The target is a thioredoxin-like fold domain-containing protein from Chloroflexota, or possibly one domain of it: MIDLKILGYQSAQRYAVRQTVVAAERVFKNEHPDLKIVITELKDWVKIEQYTPVLSAPSLVVNEKLVCVGRFPSRDEVLGWLRSAVID

The starting design is a 90-residue minibinder: SKSKKEEAKKAAEEALKELKEFLKENGLLKYMSESSKVMLKAGEKAVKDEVAITTKKEVKDFNEFLKSFKQIVINPYKKKKKKKKKKKKN

The site comprises the target's helical residues Ser11, Ala12, Gln13, Tyr15, Ala16, Gln19, Thr20 and Arg26, together with loop residues Gln10 and Phe72. The binder meets it with its second and third helices and the intervening loop. All structures and outcomes here are computed, with each mutation's effect inferred from a model's assessment of the interface rather than from measurement.

## Variant 1: positions 69 and 72

Phe69 to Ile with Ile72 to His is strongly disfavored by the calculation. In the parent sequence, the best design so far, these third-helix residues graze target Ala12 and pack against target Gln10, respectively. The variant has no reliable placement, perhaps because polar histidine replaces isoleucine's hydrocarbon surface poorly.

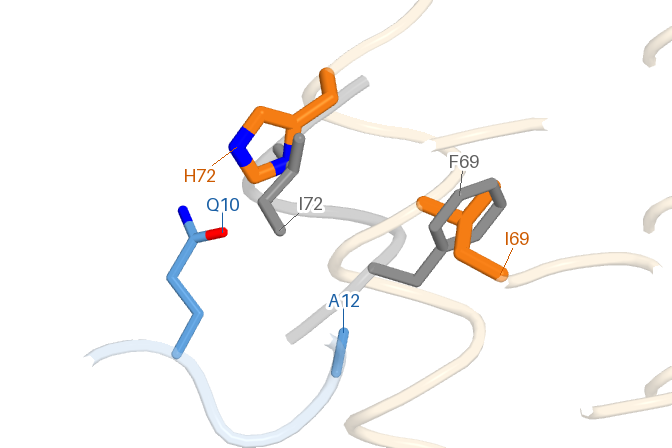
Ile72 to His and Phe69 to Ile near target Gln10 and Ala12, with old side chains gray, new ones orange and target residues blue. These views use one predicted model apiece and draw its polar contacts as dashes; the text counts only contacts that most of the models share.

## Variant 2: positions 6, 55 and 83

Glu6 to Lys, Thr55 to Asn and Lys83 to Ala leave the calculation essentially unchanged. None makes lasting contact with the target before or after, which probably explains why even a charge reversal is tolerated. The parent sequence stays.

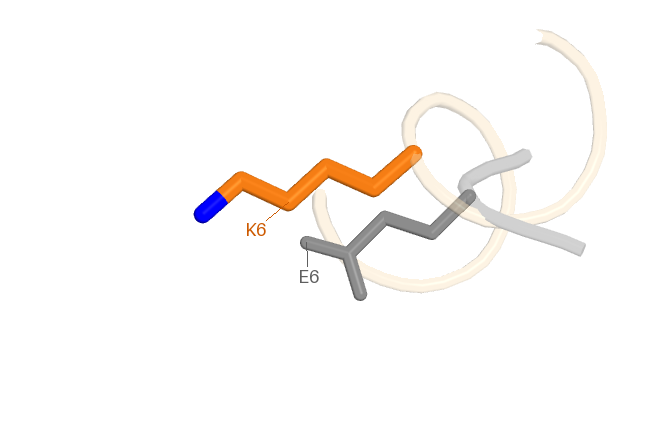
Glu6 to Lys, with no target residue close enough to draw.

## Variant 3: positions 49 and 69

With Asp49 to Asn and Phe69 to His, the binder is far less likely to bind, by the model. Its loop residue Asp49 forms a salt bridge with target Arg26, which neutral asparagine cannot reproduce. Histidine also makes position 69 more polar, so either mutation could explain the uncertain docking.

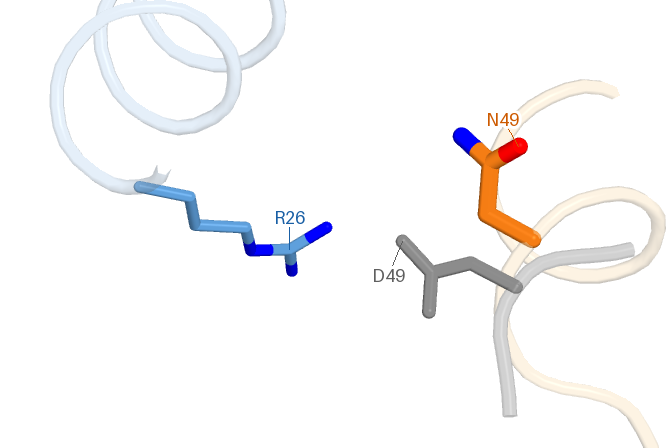
Asp49 to Asn beside target Arg26, overlaid on the parent's pose.

## Variant 4: positions 38, 51 and 85

Val38 to Ile, Val51 to Glu and Lys85 to Gly are together favored by the calculation. Ile38, in the second helix, keeps valine's contact with target Phe72 and offers more hydrocarbon surface. In the loop, Val51 only brushes target Arg26, whereas Glu51 lies against it and forms a salt bridge. Position 85 remains out of contact. The new charge pair is a plausible source of the gain, though it is not tested alone. All three mutations enter the parent sequence.

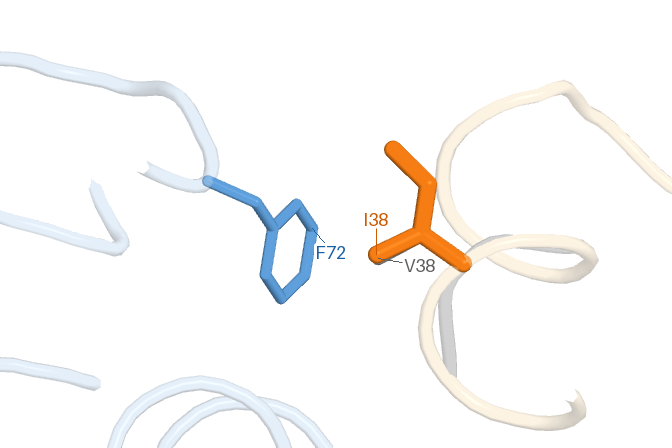
Val38 to Ile beside target Phe72.

## Variant 5: positions 42, 69 and 81

Ala42 to Glu, Phe69 to Leu and Lys81 to Leu make little difference to the calculation. Glu42 rests on target Ala16 as alanine does, Leu69 still only grazes target Ala12, and position 81 makes no persistent contact. Position 42 apparently has room for a longer side chain, and position 69 need not be aromatic. The mutations are not retained.

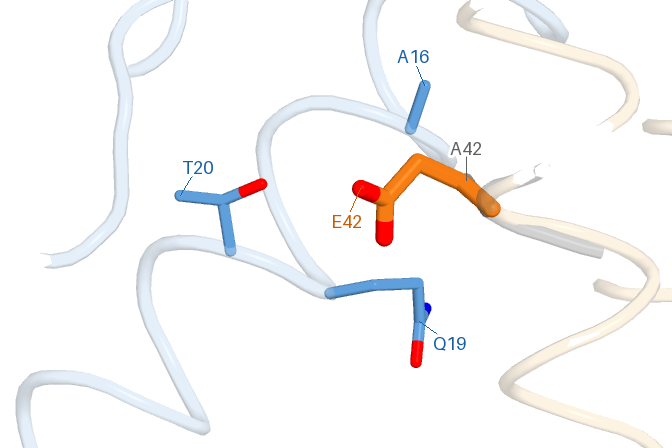
Ala42 to Glu near target Ala16, Gln19 and Thr20.

## Variant 6: positions 46, 61 and 72

The calculation heavily disfavors Ala46 to Arg, Asp61 to Glu and Ile72 to Phe. The parent's Ala46 and Asp61 meet target Tyr15 from different helices, while Ile72 meets target Gln10. Every replacement is larger, so crowding may be why no dependable complex emerges.

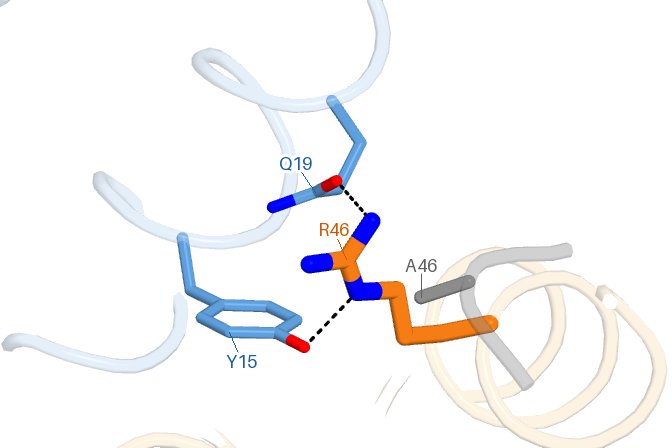
Ala46 to Arg near target Tyr15 and Gln19.

## Variant 7: positions 51, 61 and 62

Glu51 to Thr, Asp61 to Glu and Phe62 to Leu make binding much less likely, by the model. Threonine cannot sustain the salt bridge to target Arg26, and the other mutations reshape the third helix's contact with target Tyr15, removing an aromatic partner. Any of these could unsettle the pose.

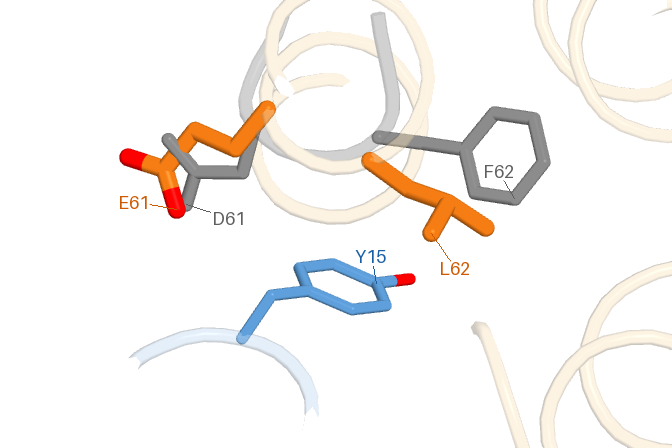
Asp61 to Glu and Phe62 to Leu beside target Tyr15, overlaid on the parent's pose.

## Variant 8: positions 51, 64 and 68

Glu51 to Asp, Glu64 to Arg and Ser68 to Arg are sharply disfavored by the calculation. The parent's Ser68 sits against target Ser11 and Ala12 and hydrogen-bonds to their backbone, a close fit that probably cannot accommodate arginine. Meanwhile, Asp51 has less reach toward target Arg26, and position 64 reverses charge at the fringe of target Ser11. No convincing pose remains.

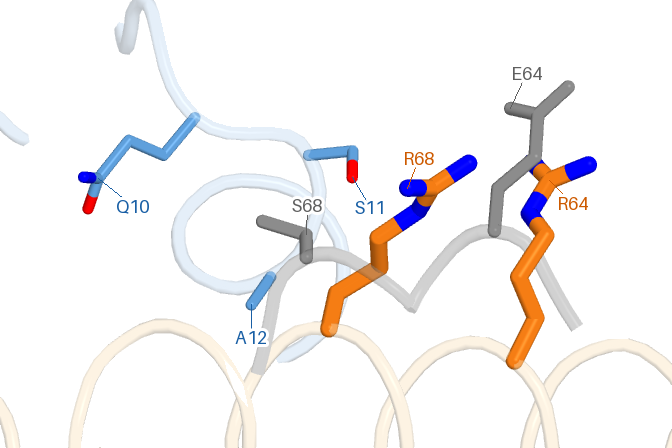
Ser68 to Arg and Glu64 to Arg near target Gln10, Ser11 and Ala12.

## Variant 9: positions 38, 39 and 51

A binder carrying Ile38 to Val, Met39 to Lys and Glu51 to Asp is far less likely to bind, by the model. The parent's Met39 nestles among target Ala12, Gln13, Ala16 and Phe72, where lysine would bring a charge into largely nonpolar surroundings. That may outweigh trimming the side chains facing target Phe72 and Arg26, but the variant's placement is too uncertain to tell.

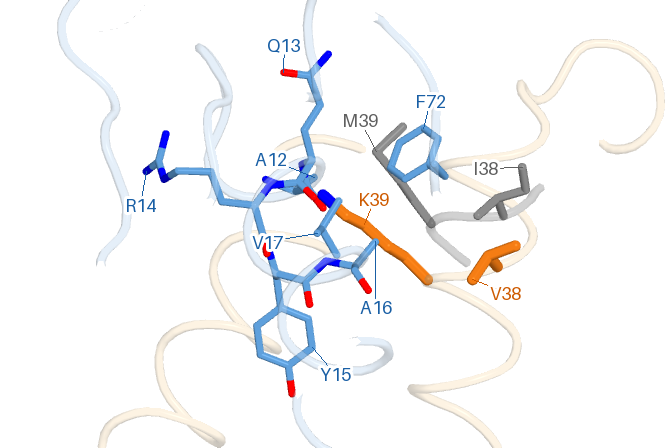
Met39 to Lys and Ile38 to Val near target residues Ala12 through Val17 and Phe72, overlaid on the parent's pose.

## Variant 10: positions 39, 51 and 68

Met39 to Gln, Glu51 to Asn and Ser68 to Asp are strongly disfavored by the calculation. Glutamine makes the contact with target Phe72 more polar, and asparagine forfeits a salt bridge to target Arg26. Aspartate, unlike serine, cannot donate a side-chain hydrogen bond to the target backbone. Each could contribute to the loss of a defined pose.

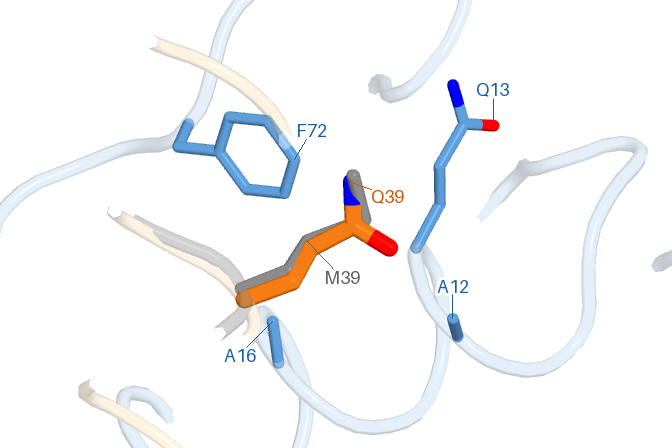
Met39 to Gln among target Ala12, Gln13, Ala16 and Phe72.

## Variant 11: positions 68 and 72

By the model, Ser68 to Tyr with Ile72 to Glu is much less likely to bind. Tyrosine keeps a hydroxyl but carries it on a bulky ring, probably too large for serine's place against target Ser11 and Ala12. Glutamate adds charge where isoleucine packs against target Gln10. The docking becomes unreliable.

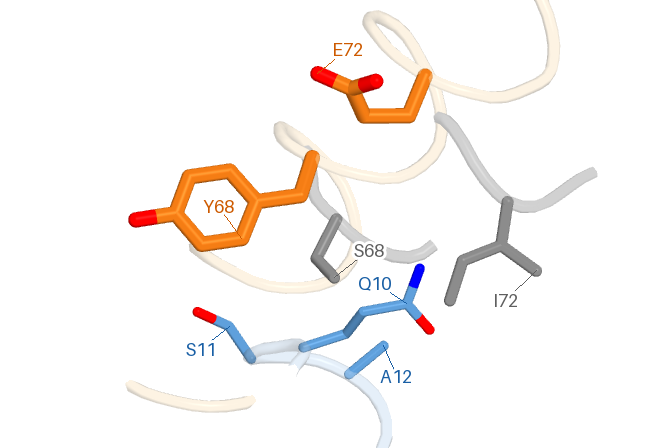
Ser68 to Tyr and Ile72 to Glu near target Gln10, Ser11 and Ala12, overlaid on the parent's pose.

## Variant 12: positions 35, 68 and 72

The calculation weighs heavily against Ser35 to Phe, Ser68 to His and Ile72 to His. Ser35 now only skims target Phe72, and a ring there might add contact, but no trustworthy pose shows this. The histidines may disrupt the third helix's fit along target Gln10, Ser11 and Ala12.

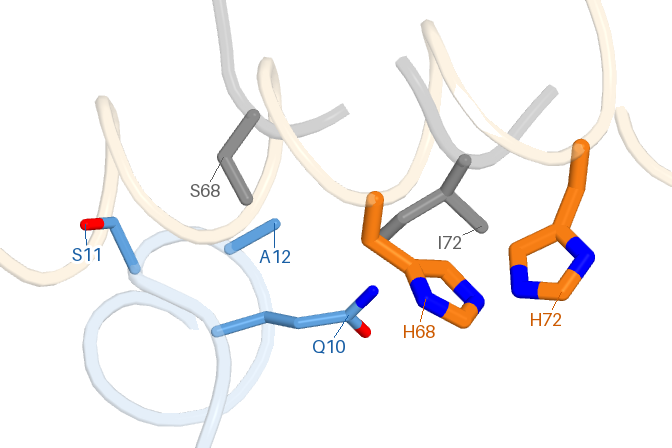
Ser68 to His and Ile72 to His near target Gln10, Ser11 and Ala12, overlaid on the parent's pose.

## Variant 13: positions 39, 65 and 68

Met39 to Ile, Phe65 to Lys and Ser68 to Ala leave the binder far less likely to bind, by the model. All three original residues touch target Ala12, and Phe65 also reaches target Tyr15. The variant trades a flexible chain for a branched one, exchanges a ring for a charge and removes serine's hydroxyl. Their separate parts in the unresolved docking are unknown.

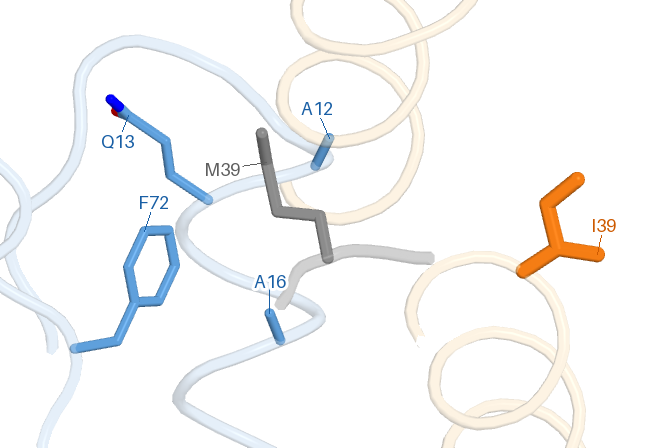
Met39 to Ile among target Ala12, Gln13, Ala16 and Phe72, overlaid on the parent's pose.

## Variant 14: positions 49 and 51

Asp49 to Tyr with Glu51 to Lys is severely disfavored by the calculation. Both original residues form salt bridges with target Arg26. Removing these acids and adding a positive charge probably turns attraction into repulsion, and the binder finds no settled position.

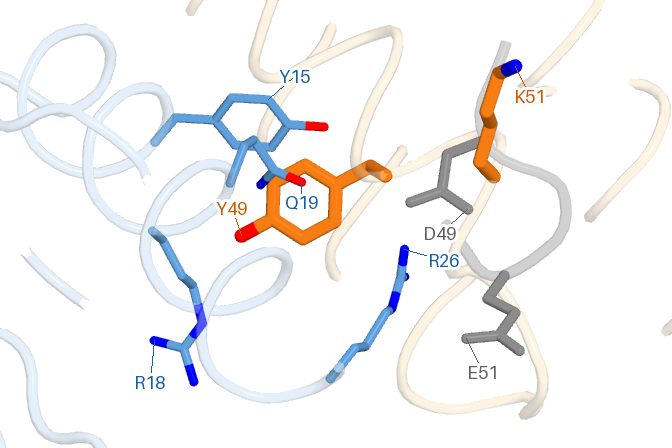
Glu51 to Lys and Asp49 to Tyr near target Tyr15, Arg18, Gln19 and Arg26, overlaid on the parent's pose.

## Variant 15: positions 49 and 64

Asp49 to Asn and Glu64 to Gln make binding far less likely, by the model. Both preserve shape while removing charge, yet the pose becomes uncertain. Because Glu64 scarcely reaches target Ser11, the lost salt bridge between Asp49 and target Arg26 is the likelier cause, even with Glu51 still present.

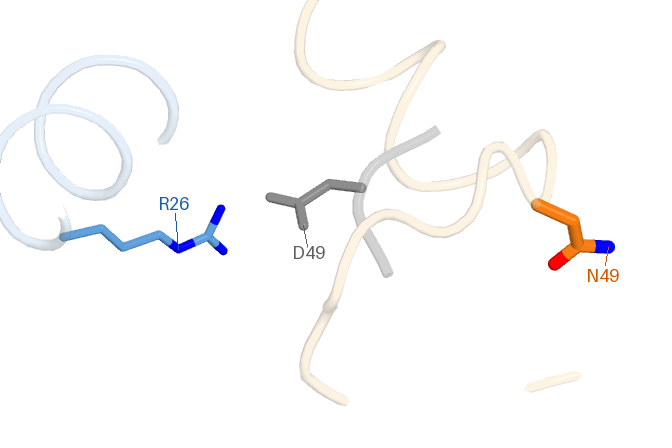
Asp49 to Asn beside target Arg26, overlaid on the parent's pose.

## Variant 16: positions 29 and 55

The calculation is largely indifferent to Leu29 to Val with Thr55 to Asn. Neither loop position engages the target consistently in either form, and the parent sequence is kept.

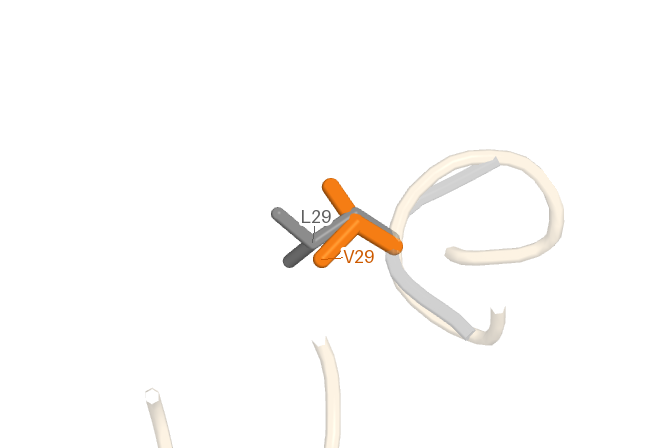
Leu29 to Val, with no target residue near enough to show.

## Variant 17: positions 35 and 42

With Ser35 to Asp and Ala42 to Gln, the binder is more likely to bind, by the model. Asp35 packs against target Phe72, which serine only skims. Gln42 keeps alanine's contact with target Ala16 and extends to target Gln19. The similarly sized glutamate in variant 5 gains no such contact, so a neutral amide may suit this spot better, although the accompanying mutations differ. Both second-helix mutations join the parent sequence, sharing the credit.

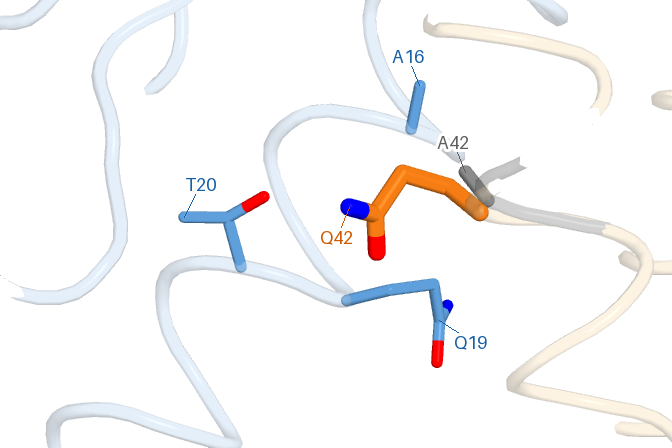
Ala42 to Gln near target Ala16, Gln19 and Thr20.

## Variant 18: positions 49 and 62

Asp49 to His with Phe62 to Met is strongly disfavored by the calculation. Histidine lacks the negative charge that pairs with target Arg26, and methionine lacks the flat ring that meets target Tyr15. Either loss could explain the absence of a credible pose.

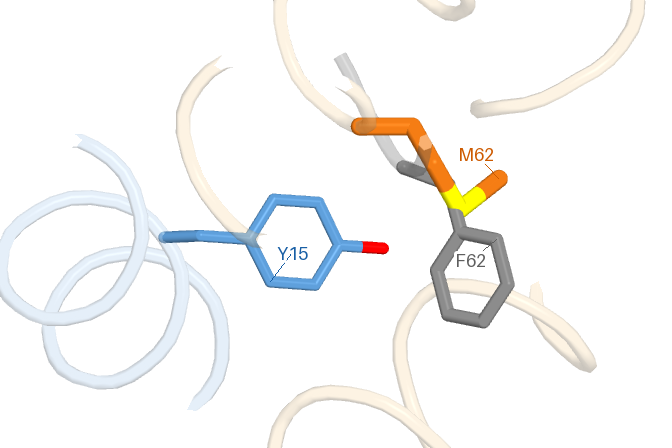
Phe62 to Met beside target Tyr15, overlaid on the parent's pose.

## Variant 19: positions 46, 61 and 62

Ala46 to Asn, Asp61 to Glu and Phe62 to Ser yield a binder much less likely to bind, by the model. All three positions pack against target Tyr15 in the parent sequence. Enlarging two and replacing the ring with a small polar group probably dismantles that fit, leaving the docking unresolved.

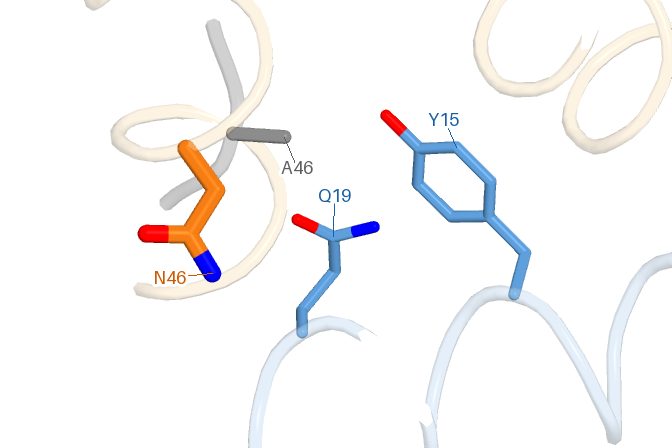
Ala46 to Asn near target Tyr15 and Gln19, overlaid on the parent's pose.

## The resulting design

The best design overall is variant 17: SKSKKEEAKKAAEEALKELKEFLKENGLLKYMSEDSKIMLKQGEKAVKDEEAITTKKEVKDFNEFLKSFKQIVINPYKKKKKKKGKKKKN

It combines Ser35 to Asp, Val38 to Ile, Ala42 to Gln, Val51 to Glu and Lys85 to Gly. The calculation strongly favors it over the starting design and predicts its interface with confidence.

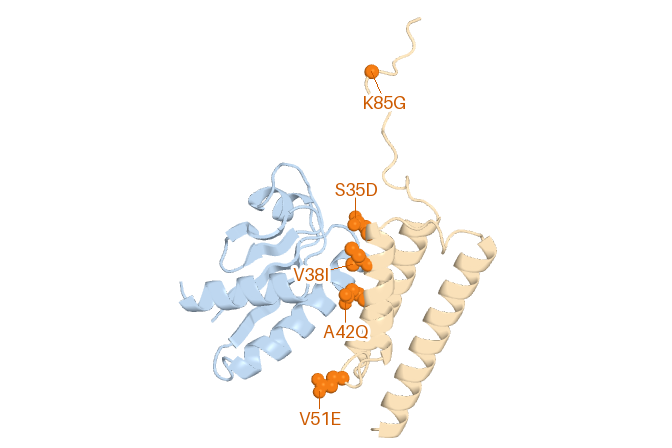
The final complex, with the target pale blue, the binder pale orange and side chains that differ from the start as orange spheres.

The predictions favor acidic binder residues, Asp49 and Glu51, opposite target Arg26. Around target Tyr15, they favor small Ala46, short Asp61 and aromatic Phe62 and Phe65. Flexible, nonpolar Met39 fits between target Ala12 and Phe72, with Ile38 and Asp35 extending the contact on that ring, while Gln42 spans target Ala16 and Gln19. Ser68 supplies a small hydroxyl-bearing side chain for the backbone of target Ser11 and Ala12, and aliphatic Ile72 meets target Gln10.

These preferences come from combined mutations, so each individual assignment is an inference. Taken together, the predictions argue against removing negative charge near target Arg26, crowding binder positions 46 and 68, replacing the rings beside target Tyr15, or making binder positions 39 and 72 polar.